The target is an OsmC family protein.

Target sequence: MRTESEHLQSGNKIITDAPIDNEGKGEGFSPTDLVATSLANCMLTIMGIVARRHKVNIDGTRADVEKIMGTEPRRITEIQIEFYFPGNYDSKTKTILEKAALNCPVAKSLAESLQQSIGFNFSDQV

Starting nanobody binder, numbered sequentially along the chain: DVQLQASGGGSVQAGGSLRLSCVASQNIFENYSAGWYRQVPGSQRERVALINKAGTKYAGSVEGRFTISRDNAKNSIYLQMNNLKPEDSAVYYCRAFYRIGYWGQGTQVTVSS

Predicted complex (target, then binder):
């Protein structure tokens, strides 16, 4: 089954597909995938704002996002996010970025019972 | 800050076993996710095993052979590695989350044929 949402101001649309049947073309984010992705995107956005304020470039930062589902009840029990930054930053900058991400609005809005597990991988940590 | 100390690596013949340990500087494993990753030179770290409140997960390449566990009284997680293969040779790292992720120092595992 597919759903569509429109952002009225811009006209942009988001499509979801859950459960996916065999007939659908399956680039479907499920609704719970959107929740997990929204957390990562919120963190990236806040880090980008903070990076610009401090004249630091984090362009090209990637995020791997995994939701972990529970069964009783069926819900997201954990969102794991691994951020991979392209550059090397001093320790003060790393702390500023981490604090910004962890305090983003989506992070503060999710239920406490949903565990947020956030990795920050900077290029100098190989 | 959380410090993680990994140990237990070494050299072993194919088919052998090793047990890795990771000790945290504070009590984090009871309520937070943790895991083991491995890395061969020139590749990204790959997750081998994860433990959290919902249970355990394993990479397909190690399922049935590796077991992650924790001992909350000792602030420790373990990776029991059985029936080791040469392709399991890598530096193994523990990963723990305490809101943010922390890496332990690597411990080398070498499996000879």

Every structure and binding effect described here is a computed prediction, and none has been measured.

The first mutant makes three swaps in the binder: tyrosine in place of Asn31, threonine in place of Phe97 and asparagine in place of Arg99. Should the binder carry all three, its predicted affinity will fall sharply. In the starting design, Phe97 in CDR3 rests against the target's Ser117 and Ile118, while Asn31 in CDR1 and Arg99 in CDR3 only graze the surface. The mutant has no reliable placement on the target. Losing the aromatic ring is a plausible cause, though the three effects can't be separated.

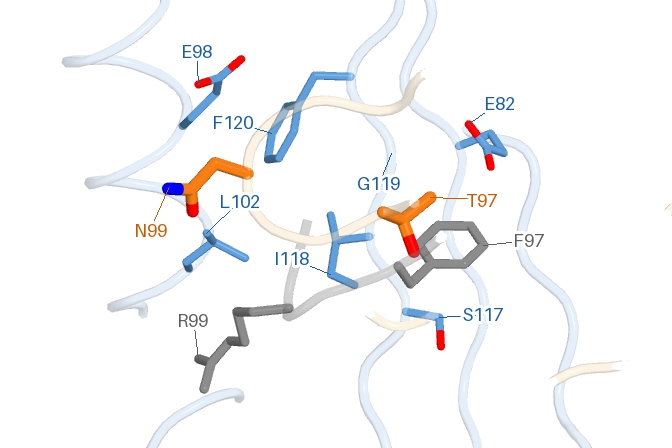
Threonine in place of Phe97 and asparagine in place of Arg99, with old side chains gray, new ones orange and target residues, including Leu102, Ser117 and Ile118, blue. Only one of the repeated predictions is pictured each time, with dashes for its possible hydrogen bonds; only those that persist from model to model count as bonds in the text.

The starting design remains the current lead. As a result of lysine in place of its Gly101, much of the predicted affinity is lost. This CDR3 glycine makes a backbone-to-backbone hydrogen bond with Ile118 on a target strand, and the mutant yields no convincing complex. Such a bond draws two main chains close together, which may leave little room for a long side chain.

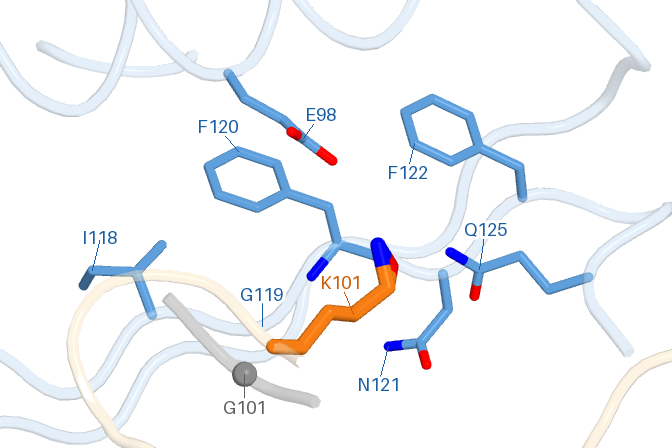
Lysine in place of Gly101, near the target's Ile118, Gly119 and Phe120.

With phenylalanine in place of Ile100, the binder is predicted to hold the target far less firmly. Ile100, also in CDR3, nestles against the target's Leu102 and Phe120, between a helix and a strand. Phenylalanine is hydrophobic too, yet no clear binding mode emerges, suggesting that this patch cares about shape as well as greasiness.

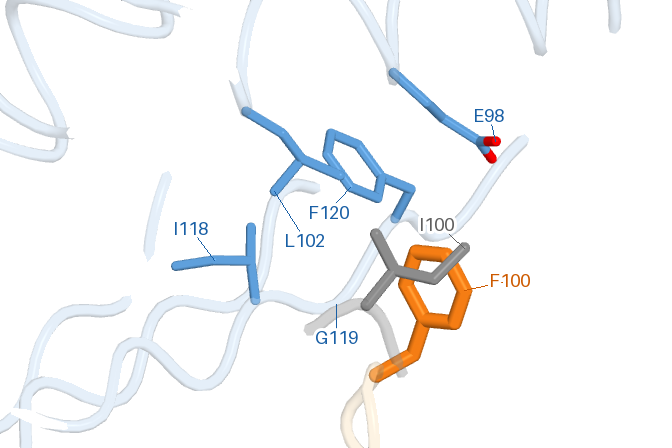
Phenylalanine in place of Ile100, with the target's Glu98, Leu102 and Phe120.

Should the binder carry histidine in place of Arg99, its modelled affinity will hold about steady. The arginine brushes the target's Leu102, Gln116, Ser117 and Ile118, and the histidine brushes only Leu102. Contacts this light probably contribute little either way. The swap is not kept.

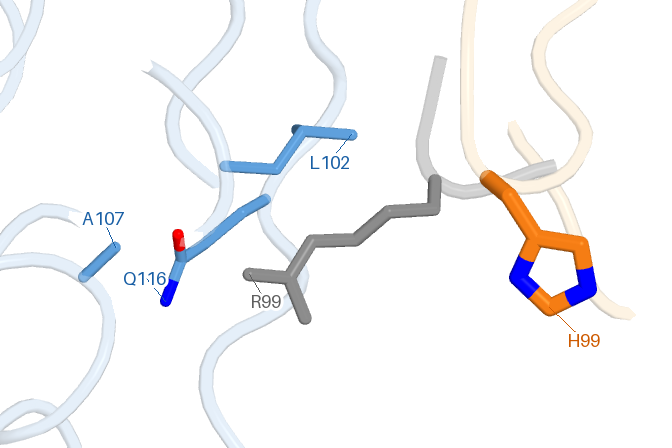
Histidine in place of Arg99, near the target's Leu102, Ala107 and Gln116.

As a result of tyrosine in place of Arg95, predicted affinity drops steeply. Arg95 in the binder's CDR3 forms a salt bridge with the target's Glu82. Tyrosine can donate a hydrogen bond but has no positive charge to offer the carboxylate, which may be why this mutant can't be placed with any certainty.

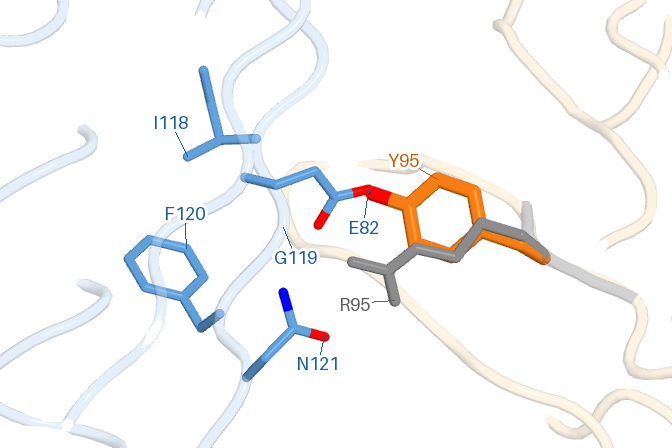
Tyrosine in place of Arg95, laid onto the earlier design's pose near the target's Glu82 and Ile118 to Asn121.

Next come serine in place of Tyr32, asparagine in place of Ser33 and methionine in place of Arg99. With these, the binder is expected to grip the target much more loosely. In CDR1 of the current lead, Ser33 hydrogen-bonds to the target's Glu78 and Tyr32 skims its Gln115. The mutant has no dependable bound structure. Disturbing the serine's bond could account for that, but so could removing the neighboring ring, if it helps shape the loop.

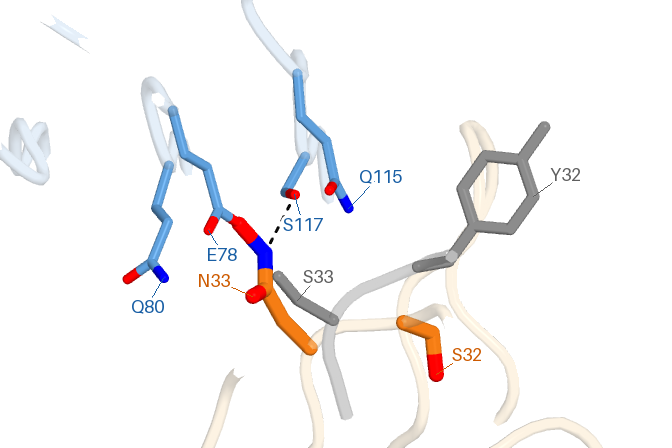
Asparagine in place of Ser33 and serine in place of Tyr32, with the target's Glu78, Gln80, Gln115 and Ser117.

Should the binder carry histidine in place of Phe97, its computed affinity will fall a long way. Phe97 lies against the target's Ser117 and Ile118, and changing it alone leaves the binder without a credible fit. Histidine is also a flat ring, but a smaller and more polar one, so the position seems to need a broad nonpolar face.

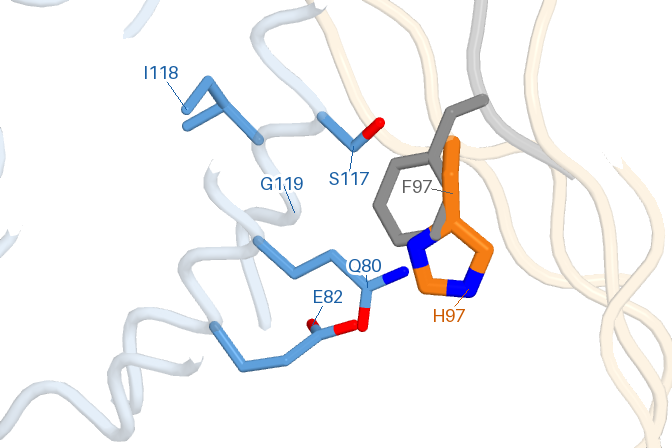
Histidine in place of Phe97, near the target's Gln80, Ser117 and Ile118.

Another mutant combines serine in place of Tyr32, methionine in place of Ser33 and lysine in place of Arg99. As a result, a great deal of predicted affinity is lost. No trustworthy complex appears, and methionine has no hydroxyl to reproduce Ser33's bond to the target's Glu78. Since Arg99 tolerates histidine, suspicion falls on the two CDR1 swaps, though neither is tested alone.

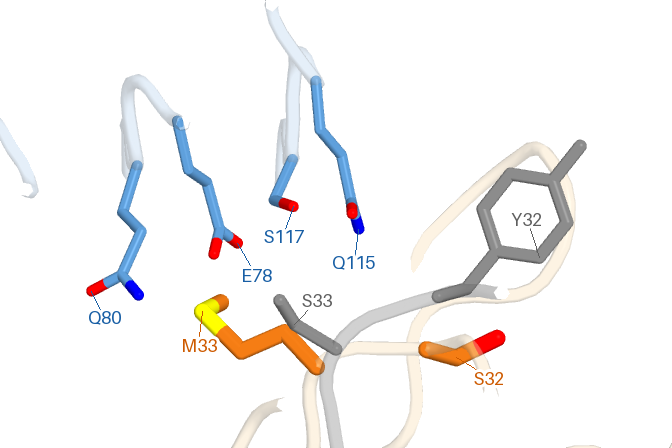
Methionine in place of Ser33 and serine in place of Tyr32, with the target's Glu78, Gln80, Gln115 and Ser117.

With aspartate in place of Asn52, the modelled binder holds the target far less firmly. Asn52 in CDR2 also hydrogen-bonds to the target's Glu78. Aspartate has almost the same shape, but trades a hydrogen-bond donor for a negative charge. Repulsion between the two carboxylates is a likely reason the mutant finds no settled position.

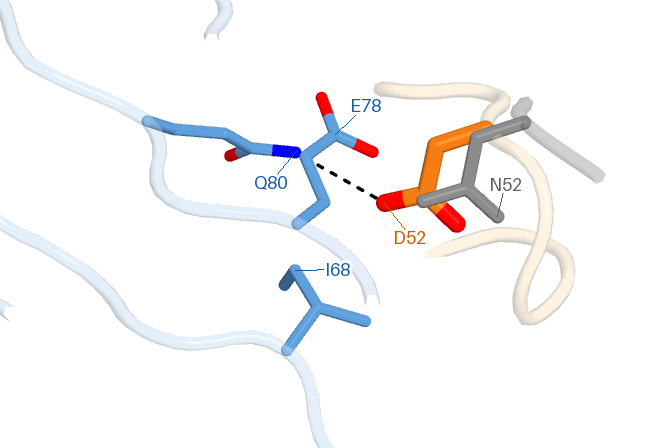
Aspartate in place of Asn52, near the target's Ile68, Glu78 and Gln80.

Should the binder carry phenylalanine in place of Lys57, its predicted affinity will fall. Lys57 in CDR2 makes a salt bridge with the target's Glu66, which an uncharged ring cannot do, and the mutant's placement is uncertain. Giving up that charge pair with nothing in return probably explains the cost. The starting design is still the current lead.

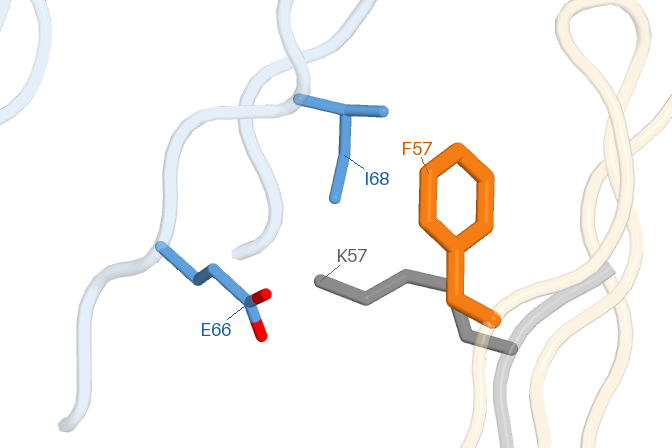
Phenylalanine in place of Lys57, with the target's Glu66 and Ile68.

The next mutant has arginine in place of Lys53, tyrosine in place of Lys57 and lysine in place of Tyr98. As a result of these swaps, a great deal of predicted affinity is gained. Lys53 in CDR2 has no lasting contact, whereas Arg53 hydrogen-bonds to the backbone of the target's Glu112, leans on its Gln115 and bonds to that glutamine through its own backbone. Tyr57 gives up the bridge to the target's Glu66 without finding a steady partner, and position 98 in CDR3 has none before or after.

Elsewhere in the binder, the Asn31 backbone gains a hydrogen bond to the target's Gln115, Ala54 meets the target's Thr77, and Leu50 shifts from the target's Gln80 to its Ile68. Arginine's reach and multiple hydrogen-bond donors make it a tempting explanation, but no mutant isolates it. All three swaps carry forward into the current lead.

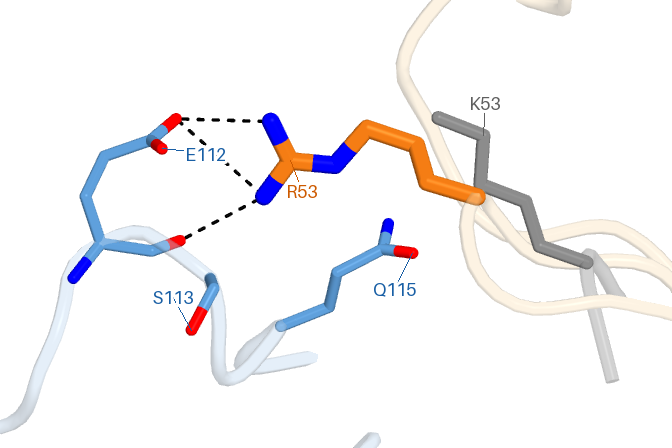
Arginine in place of Lys53, with the target's Glu112, Ser113 and Gln115.

With tyrosine in place of Leu50, tyrosine in place of Arg53 and aspartate in place of Phe97, the binder is predicted to hold the target much less firmly. In the current lead, Leu50 touches the target's Ile68, Arg53 engages its Glu112 and Gln115, and Phe97 covers its Gln80, Ser117 and Ile118. The mutant alters all three patches and has no well-defined complex. A charge where Phe97 sits looks costly, given the histidine result, but the blame may be shared.

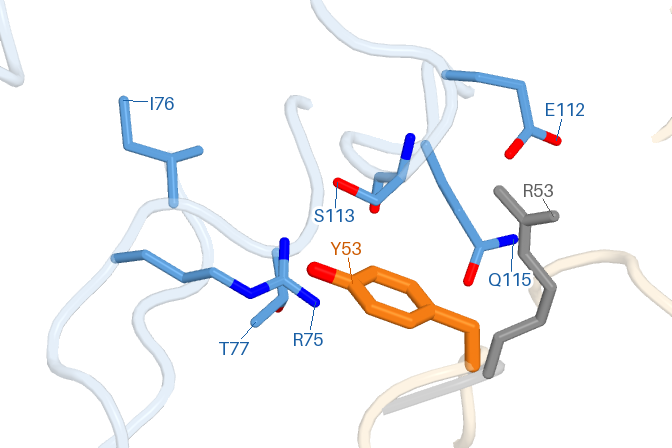
Tyrosine in place of Arg53, laid onto the earlier design's pose near the target's Thr77, Glu112 and Gln115.

Should the binder carry valine in place of Leu50, aspartate in place of Asn52 and isoleucine in place of Arg99, its expected affinity will plunge. In the current lead, Arg99 lies against the target's Leu102, hydrogen-bonds to that residue's backbone and pairs main chains with the target's Ile118. The mutant's position is too uncertain to tell what survives. Valine may fall short of the target's Ile68, but the stronger suspect is aspartate facing the target's Glu78, a swap already damaging by itself.

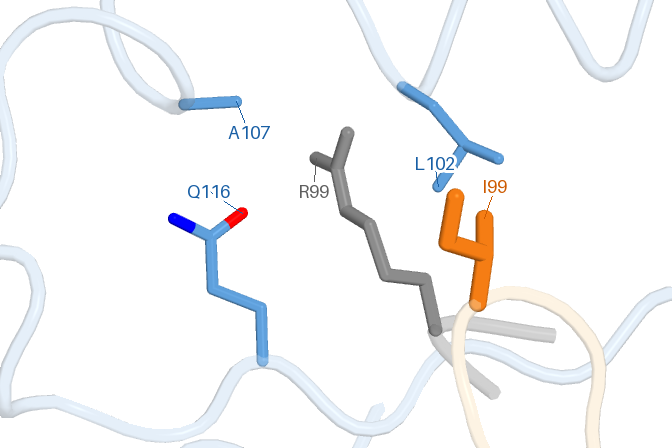
Isoleucine in place of Arg99, near the target's Leu102, Ala107 and Gln116.

As a result of glycine in place of Arg99, predicted affinity is neither appreciably gained nor lost. Both contacts with the target's Leu102 disappear, while the main-chain bond to its Ile118 stays. Since removing the whole side chain changes so little, this position probably contributes mainly through its backbone. The current lead keeps Arg99.

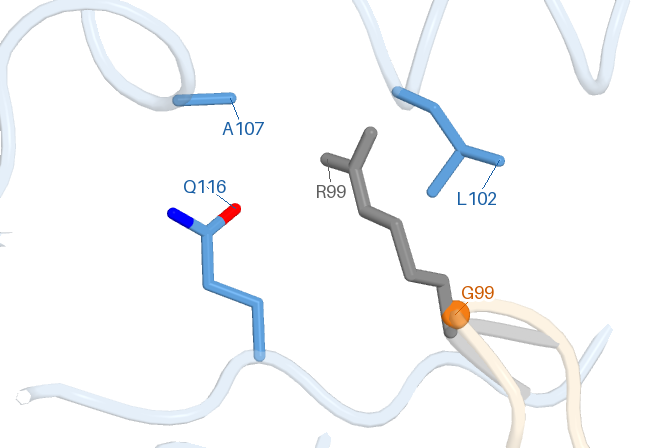
Glycine in place of Arg99, near the target's Leu102, Ala107 and Gln116.

With arginine in place of Leu50, the binder is computed to hold the target less firmly. This CDR2 arginine keeps the contact with the target's Ile68 and adds a salt bridge to its Glu66. The binder's Arg99 and Trp103 also pick up contacts with the target's Gln116 and Asn121, respectively. However, the target's Gln115 loses its hydrogen bonds to the backbones of the binder's Asn31 and Arg53, along with its packing against Arg53. Those losses may outweigh the new charge pair, and Leu50 stays.

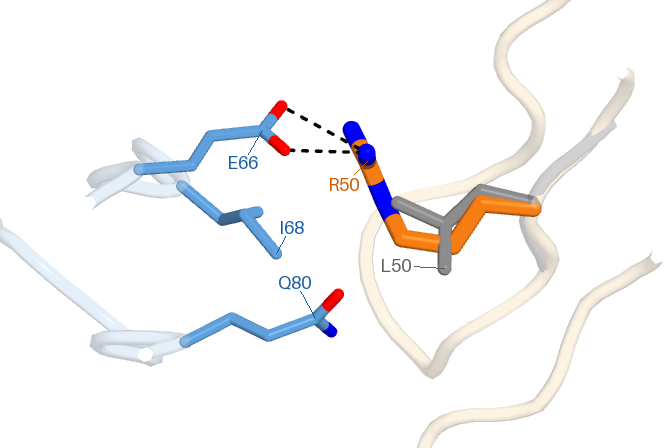
Arginine in place of Leu50, with the old binder laid onto the new pose near the target's Glu66, Ile68 and Gln80.

Should the binder carry lysine in place of Asn31, its predicted affinity will rise. Either residue bonds to the target's Gln115 through its backbone, and the lysine side chain adds no direct contact. Meanwhile, the binder's Ser33 gains a hydrogen bond to the target's Ser117, and Phe97 loses touch with the target's Ile118. These small shifts don't clearly explain the gain. The swap joins the current lead.

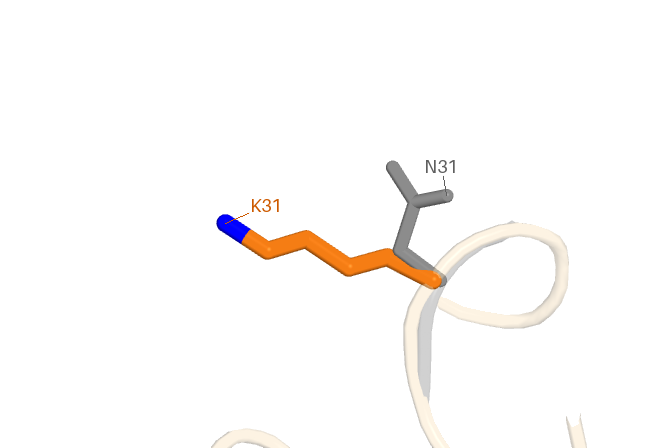
Lysine in place of Asn31, with no target residue close enough to be drawn.

That mutant is the best design overall, with lysine in place of Asn31, arginine in place of Lys53, tyrosine in place of Lys57 and lysine in place of Tyr98. It is predicted to bind far better than the starting design, though confidence in its modelled interface is only moderate.

Final binder sequence: DVQLQASGGGSVQAGGSLRLSCVASQNIFEKYSAGWYRQVPGSQRERVALINRAGTYYAGSVEGRFTISRDNAKNSIYLQMNNLKPEDSAVYYCRAFKRIGYWGQGTQVTVSS

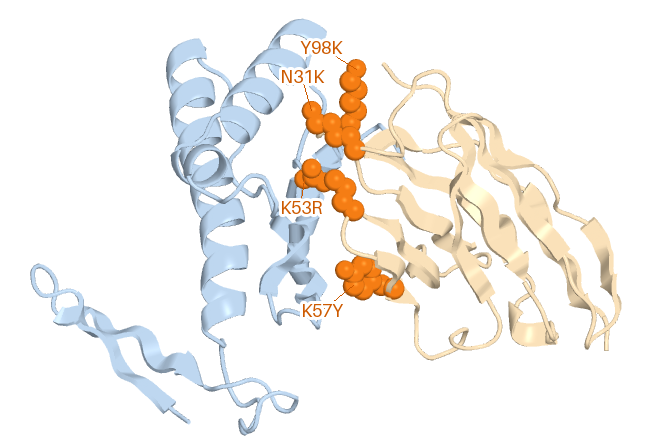
The whole final complex, with the target pale blue, the binder pale orange and the side chains that differ from the start as orange spheres.

Against this target, the predictions favor a CDR3 that lies close along the target strand carrying Ile118, bonding to it through the backbones of binder positions 99 and 101. Position 99 tolerates histidine or glycine, whereas 101 is best left as glycine. Alongside, they favor a branched, nonpolar Ile100 against the target's Glu98, Leu102 and Phe120, and an aromatic Phe97 over its Gln80 and Ser117.

They also favor meeting the target's glutamates with positive charges or hydrogen-bond donors. In the final model, the binder's Arg95 pairs with Glu82, framework Arg47 with Glu66 and Arg53 with Glu112, while the small, neutral Ser33 and Asn52 share Glu78. The backbones of binder positions 31 and 53 hold the target's Gln115. Leu50 and Tyr57 cover its Ile68, with the tyrosine also hydrogen-bonding to its Thr77.

The predictions argue against an acid at binder position 52, losing the arginine at 95, a polar residue at 97, and extra bulk at 100 or 101. Even a new salt bridge, as arginine makes at position 50, can be a poor trade when contacts elsewhere slip away.